An arginine near the C-terminus of the target, a cupin domain-containing protein from a Chloroflexota bacterium, meets two tyrosines and an aspartate of the starting antibody Fv. The structures and binding effects described here are all computed, not measured.

Target sequence: MSAETFMRVTNRADKPLADLVPGVRRAIFFDAAEGSAQLSFGAVEIDPGREIPVHRHRIGDRYVEEGFFVVDGEGEVRVGEQSSPIRAGSFCVMSPADGFHSIRNTGSKALKFVMCFAGTGVQMERKT

Starting Fv: VH: DVQLQESGPSLVKPSQTLSLTCSVTGDIDPDDYWSWIRKFPGNRLEYMGFVKDKDNIYYNPSLKSRISITRDTSKNQYYLDLNSVTTEDTATYYCANDYFDYWGQGTLVTVSA VL: DIVLTQSPATLSVTPGNSVSLSCRASQSVSNDLHWYQQKSHESPRLLIKYATTLLSGIPSRFSGSGSGTDFTLSINSVETEDFGMYFCQQVYALPYTFGGGTKLEIK

This is the structural model for those sequences.
Amino acid sequence: MSAETFMRVTNRADKPLADLVPGVRRAIFFDAAEGSAQLSFGAVEIDPGREIPVHRHRIGDRYVEEGFFVVDGEGEVRVGEQSSPIRAGSFCVMSPADGFHSIRNTGSKALKFVMCFAGTGVQMERKT
Amino acid sequence: DVQLQESGPSLVKPSQTLSLTCSVTGDIDPDDYWSWIRKFPGNRLEYMGFVKDKDNIYYNPSLKSRISITRDTSKNQYYLDLNSVTTEDTATYYCANDYFDYWGQGTLVTVSA
Amino acid sequence: DIVLTQSPATLSVTPGNSVSLSCRASQSVSNDLHWYQQKSHESPRLLIKYATTLLSGIPSRFSGSGSGTDFTLSINSVETEDFGMYFCQQVYALPYTFGGGTKLEIK
Repeated sequence: MSAETFMRVTNRADKPLADLVPGVRRAIFFDAAEGSAQLSFGAVEIDPGREIPVHRHRIGDRYVEEGFFVVDGEGEVRVGEQSSPIRAGSFCVMSPADGFHSIRNTGSKALKFVMCFAGTGVQMERKT
Repeated sequence: DVQLQESGPSLVKPSQTLSLTCSVTGDIDPDDYWSWIRKFPGNRLEYMGFVKDKDNIYYNPSLKSRISITRDTSKNQYYLDLNSVTTEDTATYYCANDYFDYWGQGTLVTVSA
Repeated sequence: DIVLTQSPATLSVTPGNSVSLSCRASQSVSNDLHWYQQKSHESPRLLIKYATTLLSGIPSRFSGSGSGTDFTLSINSVETEDFGMYFCQQVYALPYTFGGGTKLEIK
């Protein structure tokens, strides 16, 4: 298979979001199965008052950074003991890659964001 | 490491409530999610739901009107109540931790008149 | 609900030979797929998490591969202790679901 040129466009509406935990839905639009070599791309929606539990991301034995862009709504990102508000138009990167983080909806409507990971085959690792 | 153990009656009559306890010992994180899973005769496994706290509970929609999962944080015990049981609820019931790397031994509950 | 279809339902093998067990999802589950072994009268034992990550204490003859909708559990040089049931589980979407299982038995 030639990898000289690869382009794929997927519209947000073309792929249903799946329940991760109650009140949190997401889908991965691009990873290795879709032919991506270096990036994973997805969309997340969080209902008011709900949150993604504290977690981090890994591929095999290495941890990977996550970046996201808030499309709509407002919330809070927490990395360790530090937190920051986020709202429509916010860009966020969470570093270092092995740091635990969470994202919570603090508003009255769905918090919607696009997320990207530095790699494919990303596993969610919850804190124990 | 954690250890999980299911306990409760092995025989329940139809229309009654099936009530089980999962007792957890070891290195317990209060923010963990604790799951109930059952295995029917014929090797079919069904995920029933989980609890973390009173605001973070999930029930499989197939059981929603009949199932309740609760916790007692002071005792590290997690409870499953399944109402209005029928013989189709005969199964081995397991509790498991959030990552599914620790399971209880399972308890067979038979629903029979 | 996401349906996981395991094949074959029964796999007969002579110890020392290698086998592969299939799990196919009705829609993409990314790499959020676990593999379990369950022997008679025991609880499930997690072997592989997230499609490819071998749990500590599990023999290296076990391996997992695949992503999206097609997943494989491979056992290199099957040993007599490996006979029993094998299940896949997706943890991509609630409710989590399990495959129907593959019985690995002595030929």

Binder residues are marked VH or VL and numbered sequentially along each chain, not by an antibody scheme. The arginine, target Arg126, forms a salt bridge with VH Asp98 and lies against VH Tyr33 and Tyr99. Target Arg26 similarly pairs with VL Asp32 and rests against VL Tyr92, while VL Leu94 runs alongside target residues 19 to 21. Each round mutates the parent, the best design so far.

In round 1, the variant with VH Tyr99 to Asn and VL Leu94 to Ala shows far poorer predicted binding. In the parent, the CDR-H3 tyrosine hydrogen-bonds to the backbone of target Arg126 and Lys127 and packs against Arg126 and Thr128, while the CDR-L3 leucine covers target Leu20 and Val21. Both replacements remove nonpolar surface, a plausible cause, but the variant cannot be placed reliably on the target.

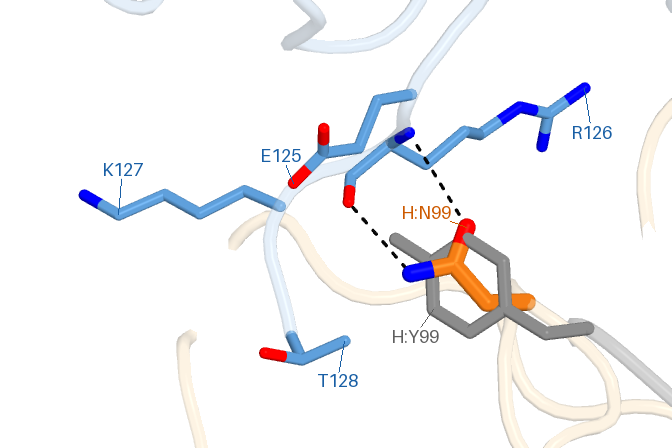
VH Tyr99 to Asn is shown with the old side chain gray, the new one orange, and target Glu125, Arg126, Lys127 and Thr128 blue. Only one of the repeated predictions is pictured each time, with dashes for its possible hydrogen bonds; the description keeps to bonds found in a majority of the models.

With VH Tyr99 to Asp, VL Tyr92 to Asn and VL Tyr96 to Phe in round 2, predicted binding weakens sharply, and no dependable complex emerges. In the parent, VL Tyr92 lies against target Ala18 and Arg26, whereas VL Tyr96 only grazes target Leu20 and Arg126. Removing a ring beside each arginine probably matters more than removing the hydroxyl at VL 96.

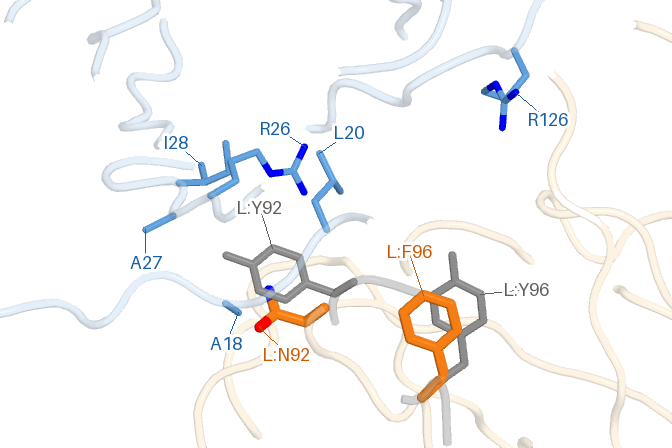
VL Tyr92 to Asn and Tyr96 to Phe appear with target Ala18, Leu20, Arg26 and Arg126.

Round 3 combines VH Asp55 to Gly, VH Tyr99 to His and VL Leu94 to Ala, and the computed verdict is a large loss. VH Asp55 bonds to target Arg50 through its backbone, which glycine could in principle still do. Suspicion therefore falls on the smaller ring and the shortened leucine, although the variant's binding geometry is uncertain.

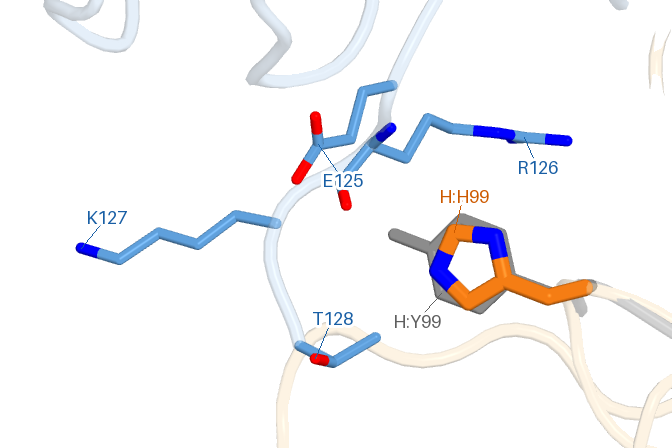
VH Tyr99 to His is overlaid on the parent's pose beside target Glu125 to Thr128.

In round 4, the variant with VH Tyr33 to Phe and VH Lys52 to Gly shows better predicted binding and becomes the parent. Phenylalanine preserves the packing against target Pro53 and Arg126, suggesting that the hydroxyl is dispensable. Neither residue at VH 52 contacts the target consistently, and VL Leu94 gains packing against target Asp19. Either mutation could be responsible.

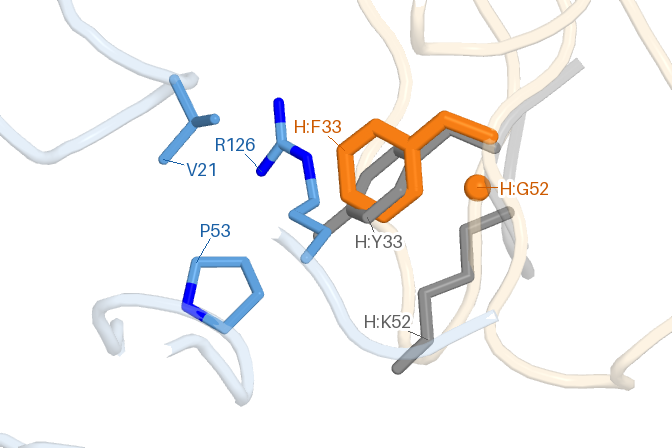
VH Tyr33 to Phe and Lys52 to Gly appear with target Val21, Pro53 and Arg126.

With VH Asp29 to Ser and VH Phe33 to Ile in round 5, predicted binding weakens. Both CDR-H1 positions loosen their hold: serine only brushes target Thr128, and isoleucine leaves target Pro53 and scarcely reaches Arg126. Among other losses, VH Tyr99 stops packing against that arginine and VL Tyr50 loses its hydrogen bond to the target Met124 backbone. A branched side chain may be a poor substitute for a flat ring here.

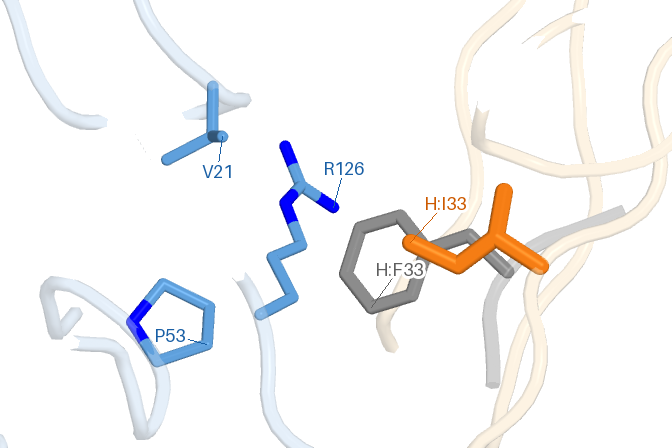
VH Phe33 to Ile is shown with target Val21, Pro53 and Arg126.

For VH Ile57 to Pro, VH Tyr99 to Asn and VL Asn31 to Thr in round 6, the computed verdict is a large loss. VL Thr31 keeps the contacts with target Gly121 and Val122, and the proline gives up only a marginal touch on target Pro22, though it could distort CDR-H2. VH Asn99 merely grazes target Thr128, where tyrosine also engaged Glu125 and Arg126, and VH Phe33 loses that arginine too. The missing tyrosine is the likeliest cause.

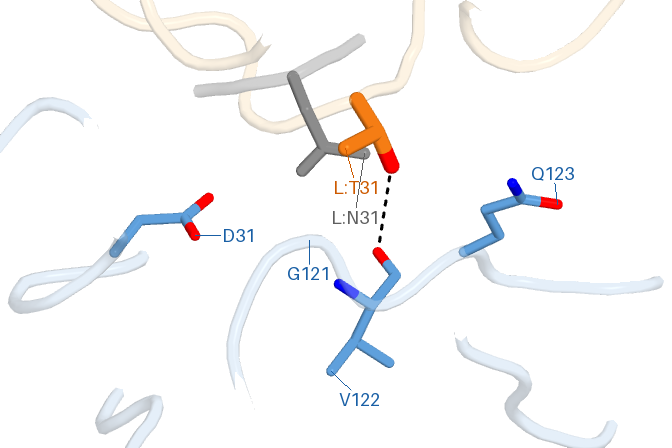
VL Asn31 to Thr is shown with target Asp31, Gly121, Val122 and Gln123.

In round 7, the variant with VH Asp29 to Ile and VH Tyr58 to Phe shows better predicted binding and is carried forward. The new residues make lighter contact than the old with target Thr128 and Pro22, respectively, while VH Asp31 now packs against target Thr128. Both mutations remove polar groups, which might lower the cost of shedding water, but the contacts do not clearly explain the gain.

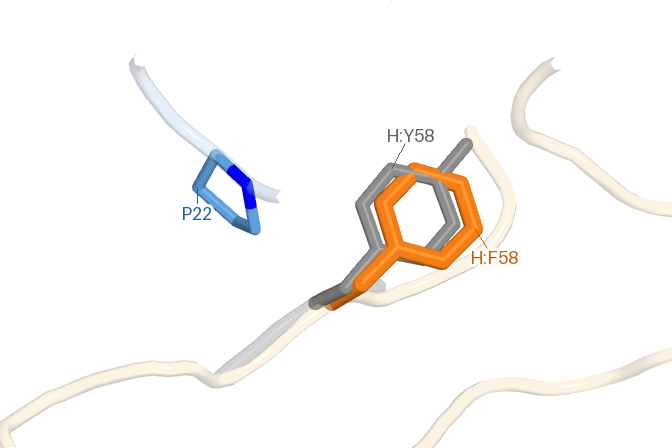
VH Tyr58 to Phe appears beside target Pro22.

With VH Asp31 to Lys and VL Leu94 to Tyr in round 8, predicted binding falls steeply, leaving no reliable model of the complex. The first mutation reverses a charge beside target Thr128. The second replaces a leucine that fits against target Asp19, Leu20 and Val21 and shares a backbone hydrogen bond with Asp19. Tyrosine may be too bulky for so close an approach.

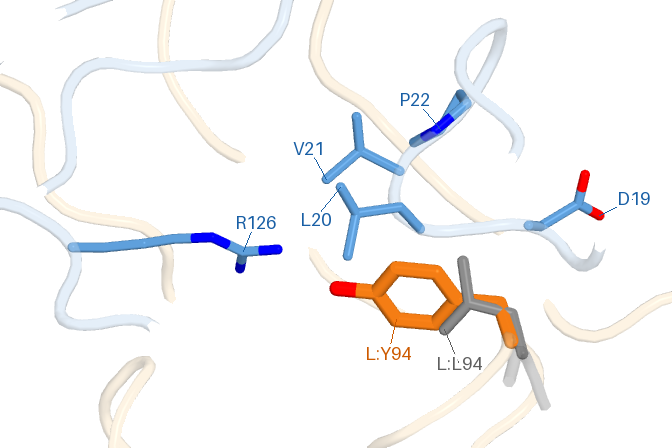
VL Leu94 to Tyr is shown with target Asp19 to Pro22 and Arg126.

Round 9 pairs VL Thr53 to Ser with VL Tyr92 to Ile, and the predicted result is a large loss. The variant's placement is unresolved, but serine retains a hydroxyl that could bond to target Gln123 as threonine does. Isoleucine can reproduce neither the tyrosine's flat face against target Ala18 and Arg26 nor its hydrogen bond to the target Ile28 backbone, making it the stronger suspect.

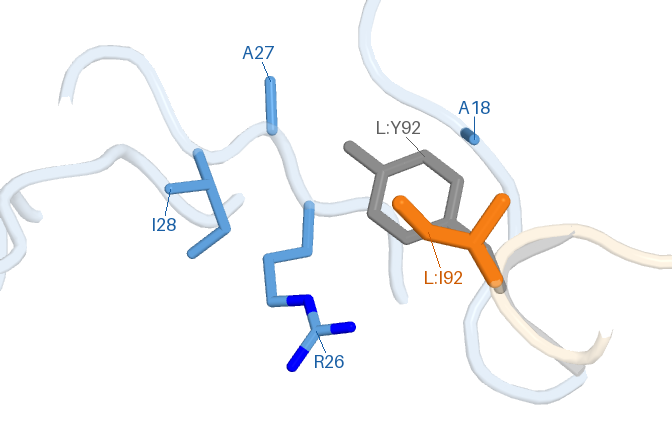
VL Tyr92 to Ile appears with target Ala18, Arg26, Ala27 and Ile28.

In round 10, the variant with VH Tyr99 to Asp and VL Tyr92 to Glu shows much poorer predicted binding. The glutamate forms a salt bridge with target Arg26 but forfeits the tyrosine's packing and hydrogen bonds. The aspartate holds none of the former contacts with target Glu125, Arg126 and Thr128. Despite some new contacts elsewhere, complementary charge apparently does not compensate for the two rings.

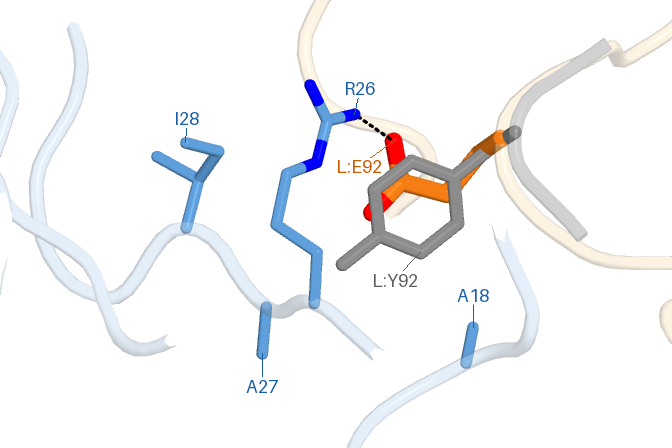
VL Tyr92 to Glu is shown with target Ala18, Arg26, Ala27 and Ile28.

With VL Asn31 to Trp and VL Tyr92 to Glu in round 11, predicted binding weakens greatly, and the Fv finds no well-defined position. The ring beside target Arg26 is again removed. Tryptophan may also crowd the spot where the small CDR-L1 asparagine meets target Gly121 and the Val122 backbone.

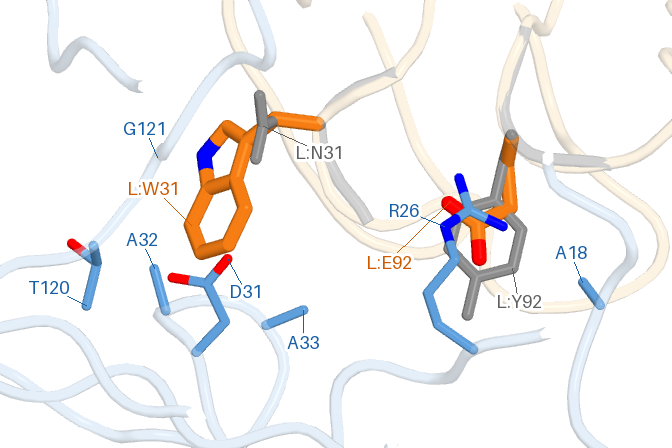
VL Tyr92 to Glu and Asn31 to Trp are overlaid on the parent's pose near target Ala18, Arg26, Asp31 and Gly121.

For VH Ile28 to Ser, VH Lys54 to Glu and VL Asn31 to Ser in round 12, the computed verdict is a gain, and this variant becomes the parent. VH 28 has no persistent target contact before or after, and VH 54 loses a salt bridge to target Glu51. VL Ser31 drops the bond to target Val122 and only skims target Asp31 and Gly121, while VH Tyr99 stops packing against target Thr128. These changes leave the improvement unexplained.

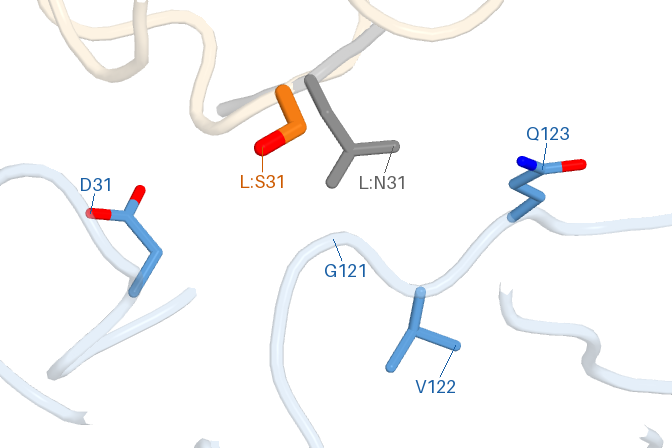
VL Asn31 to Ser appears with target Asp31, Gly121, Val122 and Gln123.

In round 13, the variant with VL Tyr50 to Ser and VL Leu94 to Tyr shows far poorer predicted binding. Serine removes the CDR-L2 ring that rests on target Gln123, and tyrosine again adds bulk beside target Asp19 to Val21. Either could be harmful, and no trustworthy structure is available to distinguish them.

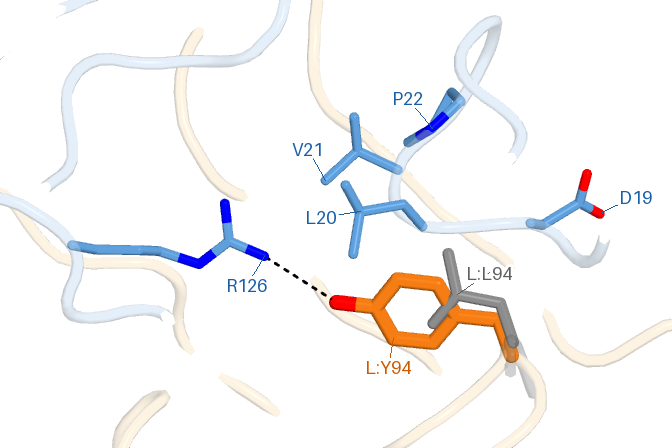
VL Leu94 to Tyr appears beside target Asp19, Leu20, Val21, Pro22 and Arg126.

With VH Ile57 to Leu and VL Tyr96 to Asp in round 14, predicted binding holds roughly steady, and the parent is retained. Leucine grazes target Pro22 as isoleucine does, and neither residue at VL 96 has a lasting target contact. Their peripheral role probably explains why even an exchange of ring for charge is tolerated.

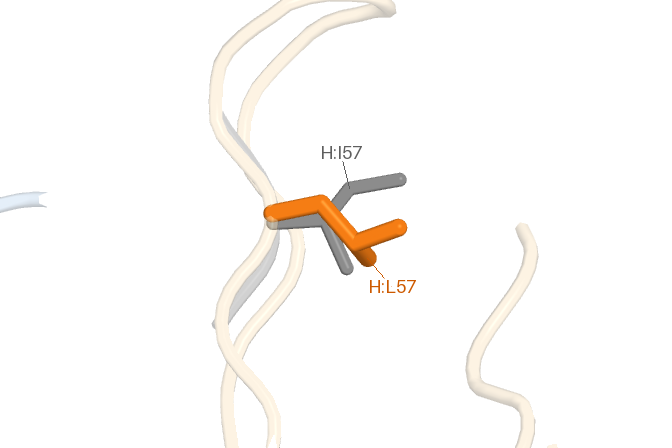
VH Ile57 to Leu is shown with no target residue near enough to draw.

Round 15 tests VH Phe33 to Leu with VL Leu94 to Phe, and the predicted result is a large loss. VH Leu33 still meets target Arg126. VL Phe94 keeps the backbone bond to target Asp19 and covers Leu20 and Val21, but no longer packs against Asp19. Elsewhere, VH Tyr99 loses target Glu125 and VL Thr53 its bond to target Gln123, suggesting that altered shapes shift the wider interface.

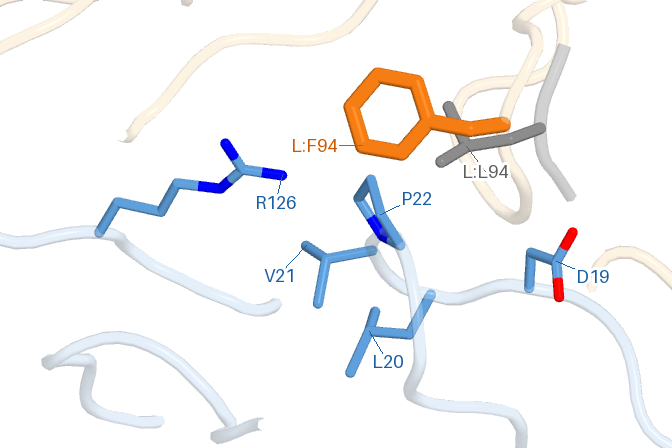
VL Leu94 to Phe is shown with target Asp19 to Pro22 and Arg126.

In round 16, the variant with VH Asp53 to Asn and VH Phe58 to Ser shows much poorer predicted binding and cannot be positioned with confidence. In the parent, the aspartate has no stable target contact and the phenylalanine only brushes target Pro22. Direct contacts thus explain little, though these residues may support the shape of CDR-H2.

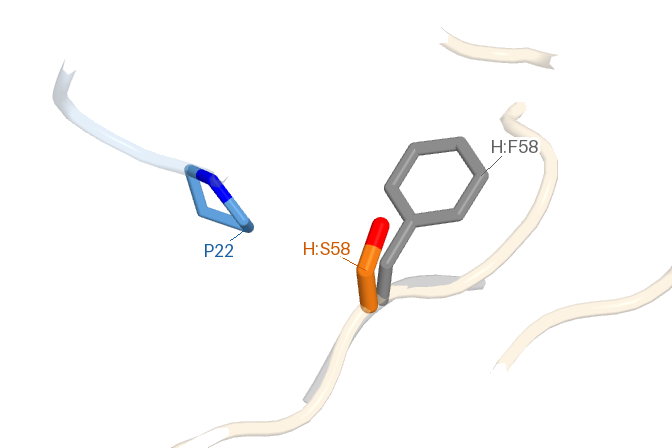
VH Phe58 to Ser is overlaid on the parent's pose beside target Pro22.

The best design overall is the round 12 variant, with a confidently modelled interface and far better predicted binding than the start. It carries VH Ile28 to Ser, Asp29 to Ile, Tyr33 to Phe, Lys52 to Gly, Lys54 to Glu and Tyr58 to Phe, together with VL Asn31 to Ser.

Final Fv: VH: DVQLQESGPSLVKPSQTLSLTCSVTGDSIPDDFWSWIRKFPGNRLEYMGFVGDEDNIFYNPSLKSRISITRDTSKNQYYLDLNSVTTEDTATYYCANDYFDYWGQGTLVTVSA VL: DIVLTQSPATLSVTPGNSVSLSCRASQSVSSDLHWYQQKSHESPRLLIKYATTLLSGIPSRFSGSGSGTDFTLSINSVETEDFGMYFCQQVYALPYTFGGGTKLEIK

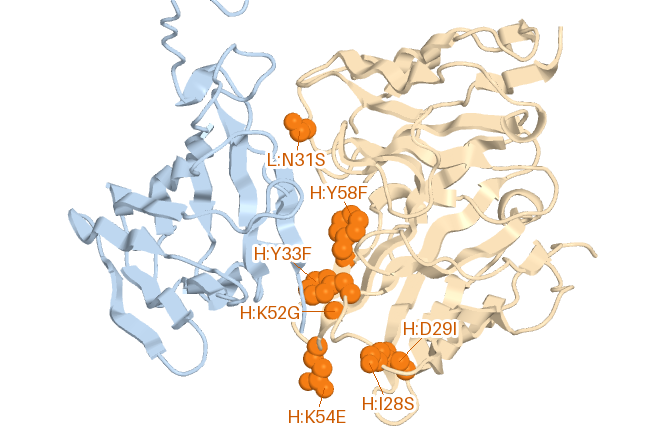
The final complex is shown with the target pale blue, the binder pale orange, and side chains that differ from the start as orange spheres.

The predictions favor a binder that offers each target arginine both an acid and a ring: VH Asp98 and Phe33 for Arg126, and VL Asp32 and Tyr92 for Arg26. They also favor tyrosine at VH 99 against target Glu125, and leucine at VL 94, whose backbone pairs with target Asp19 while its side chain covers Leu20 and Val21. VL Tyr50 and Thr53 supply a ring and a hydroxyl for target Gln123, while VL Ser30 and the VH Asp55 backbone hydrogen-bond to target Asp31 and Arg50, respectively. These preferences are inferences, since no mutation is tested alone and the two salt-bridging aspartates are never varied.

Predicted gains come from mutations at the margins and from conservative changes that keep a ring, including phenylalanine at VH 58. The changes to avoid are those that recur in predicted losses: replacing VH Tyr99 or VL Tyr92, even with an acid, putting an aliphatic residue at VH 33, and making VL 94 either small or aromatic.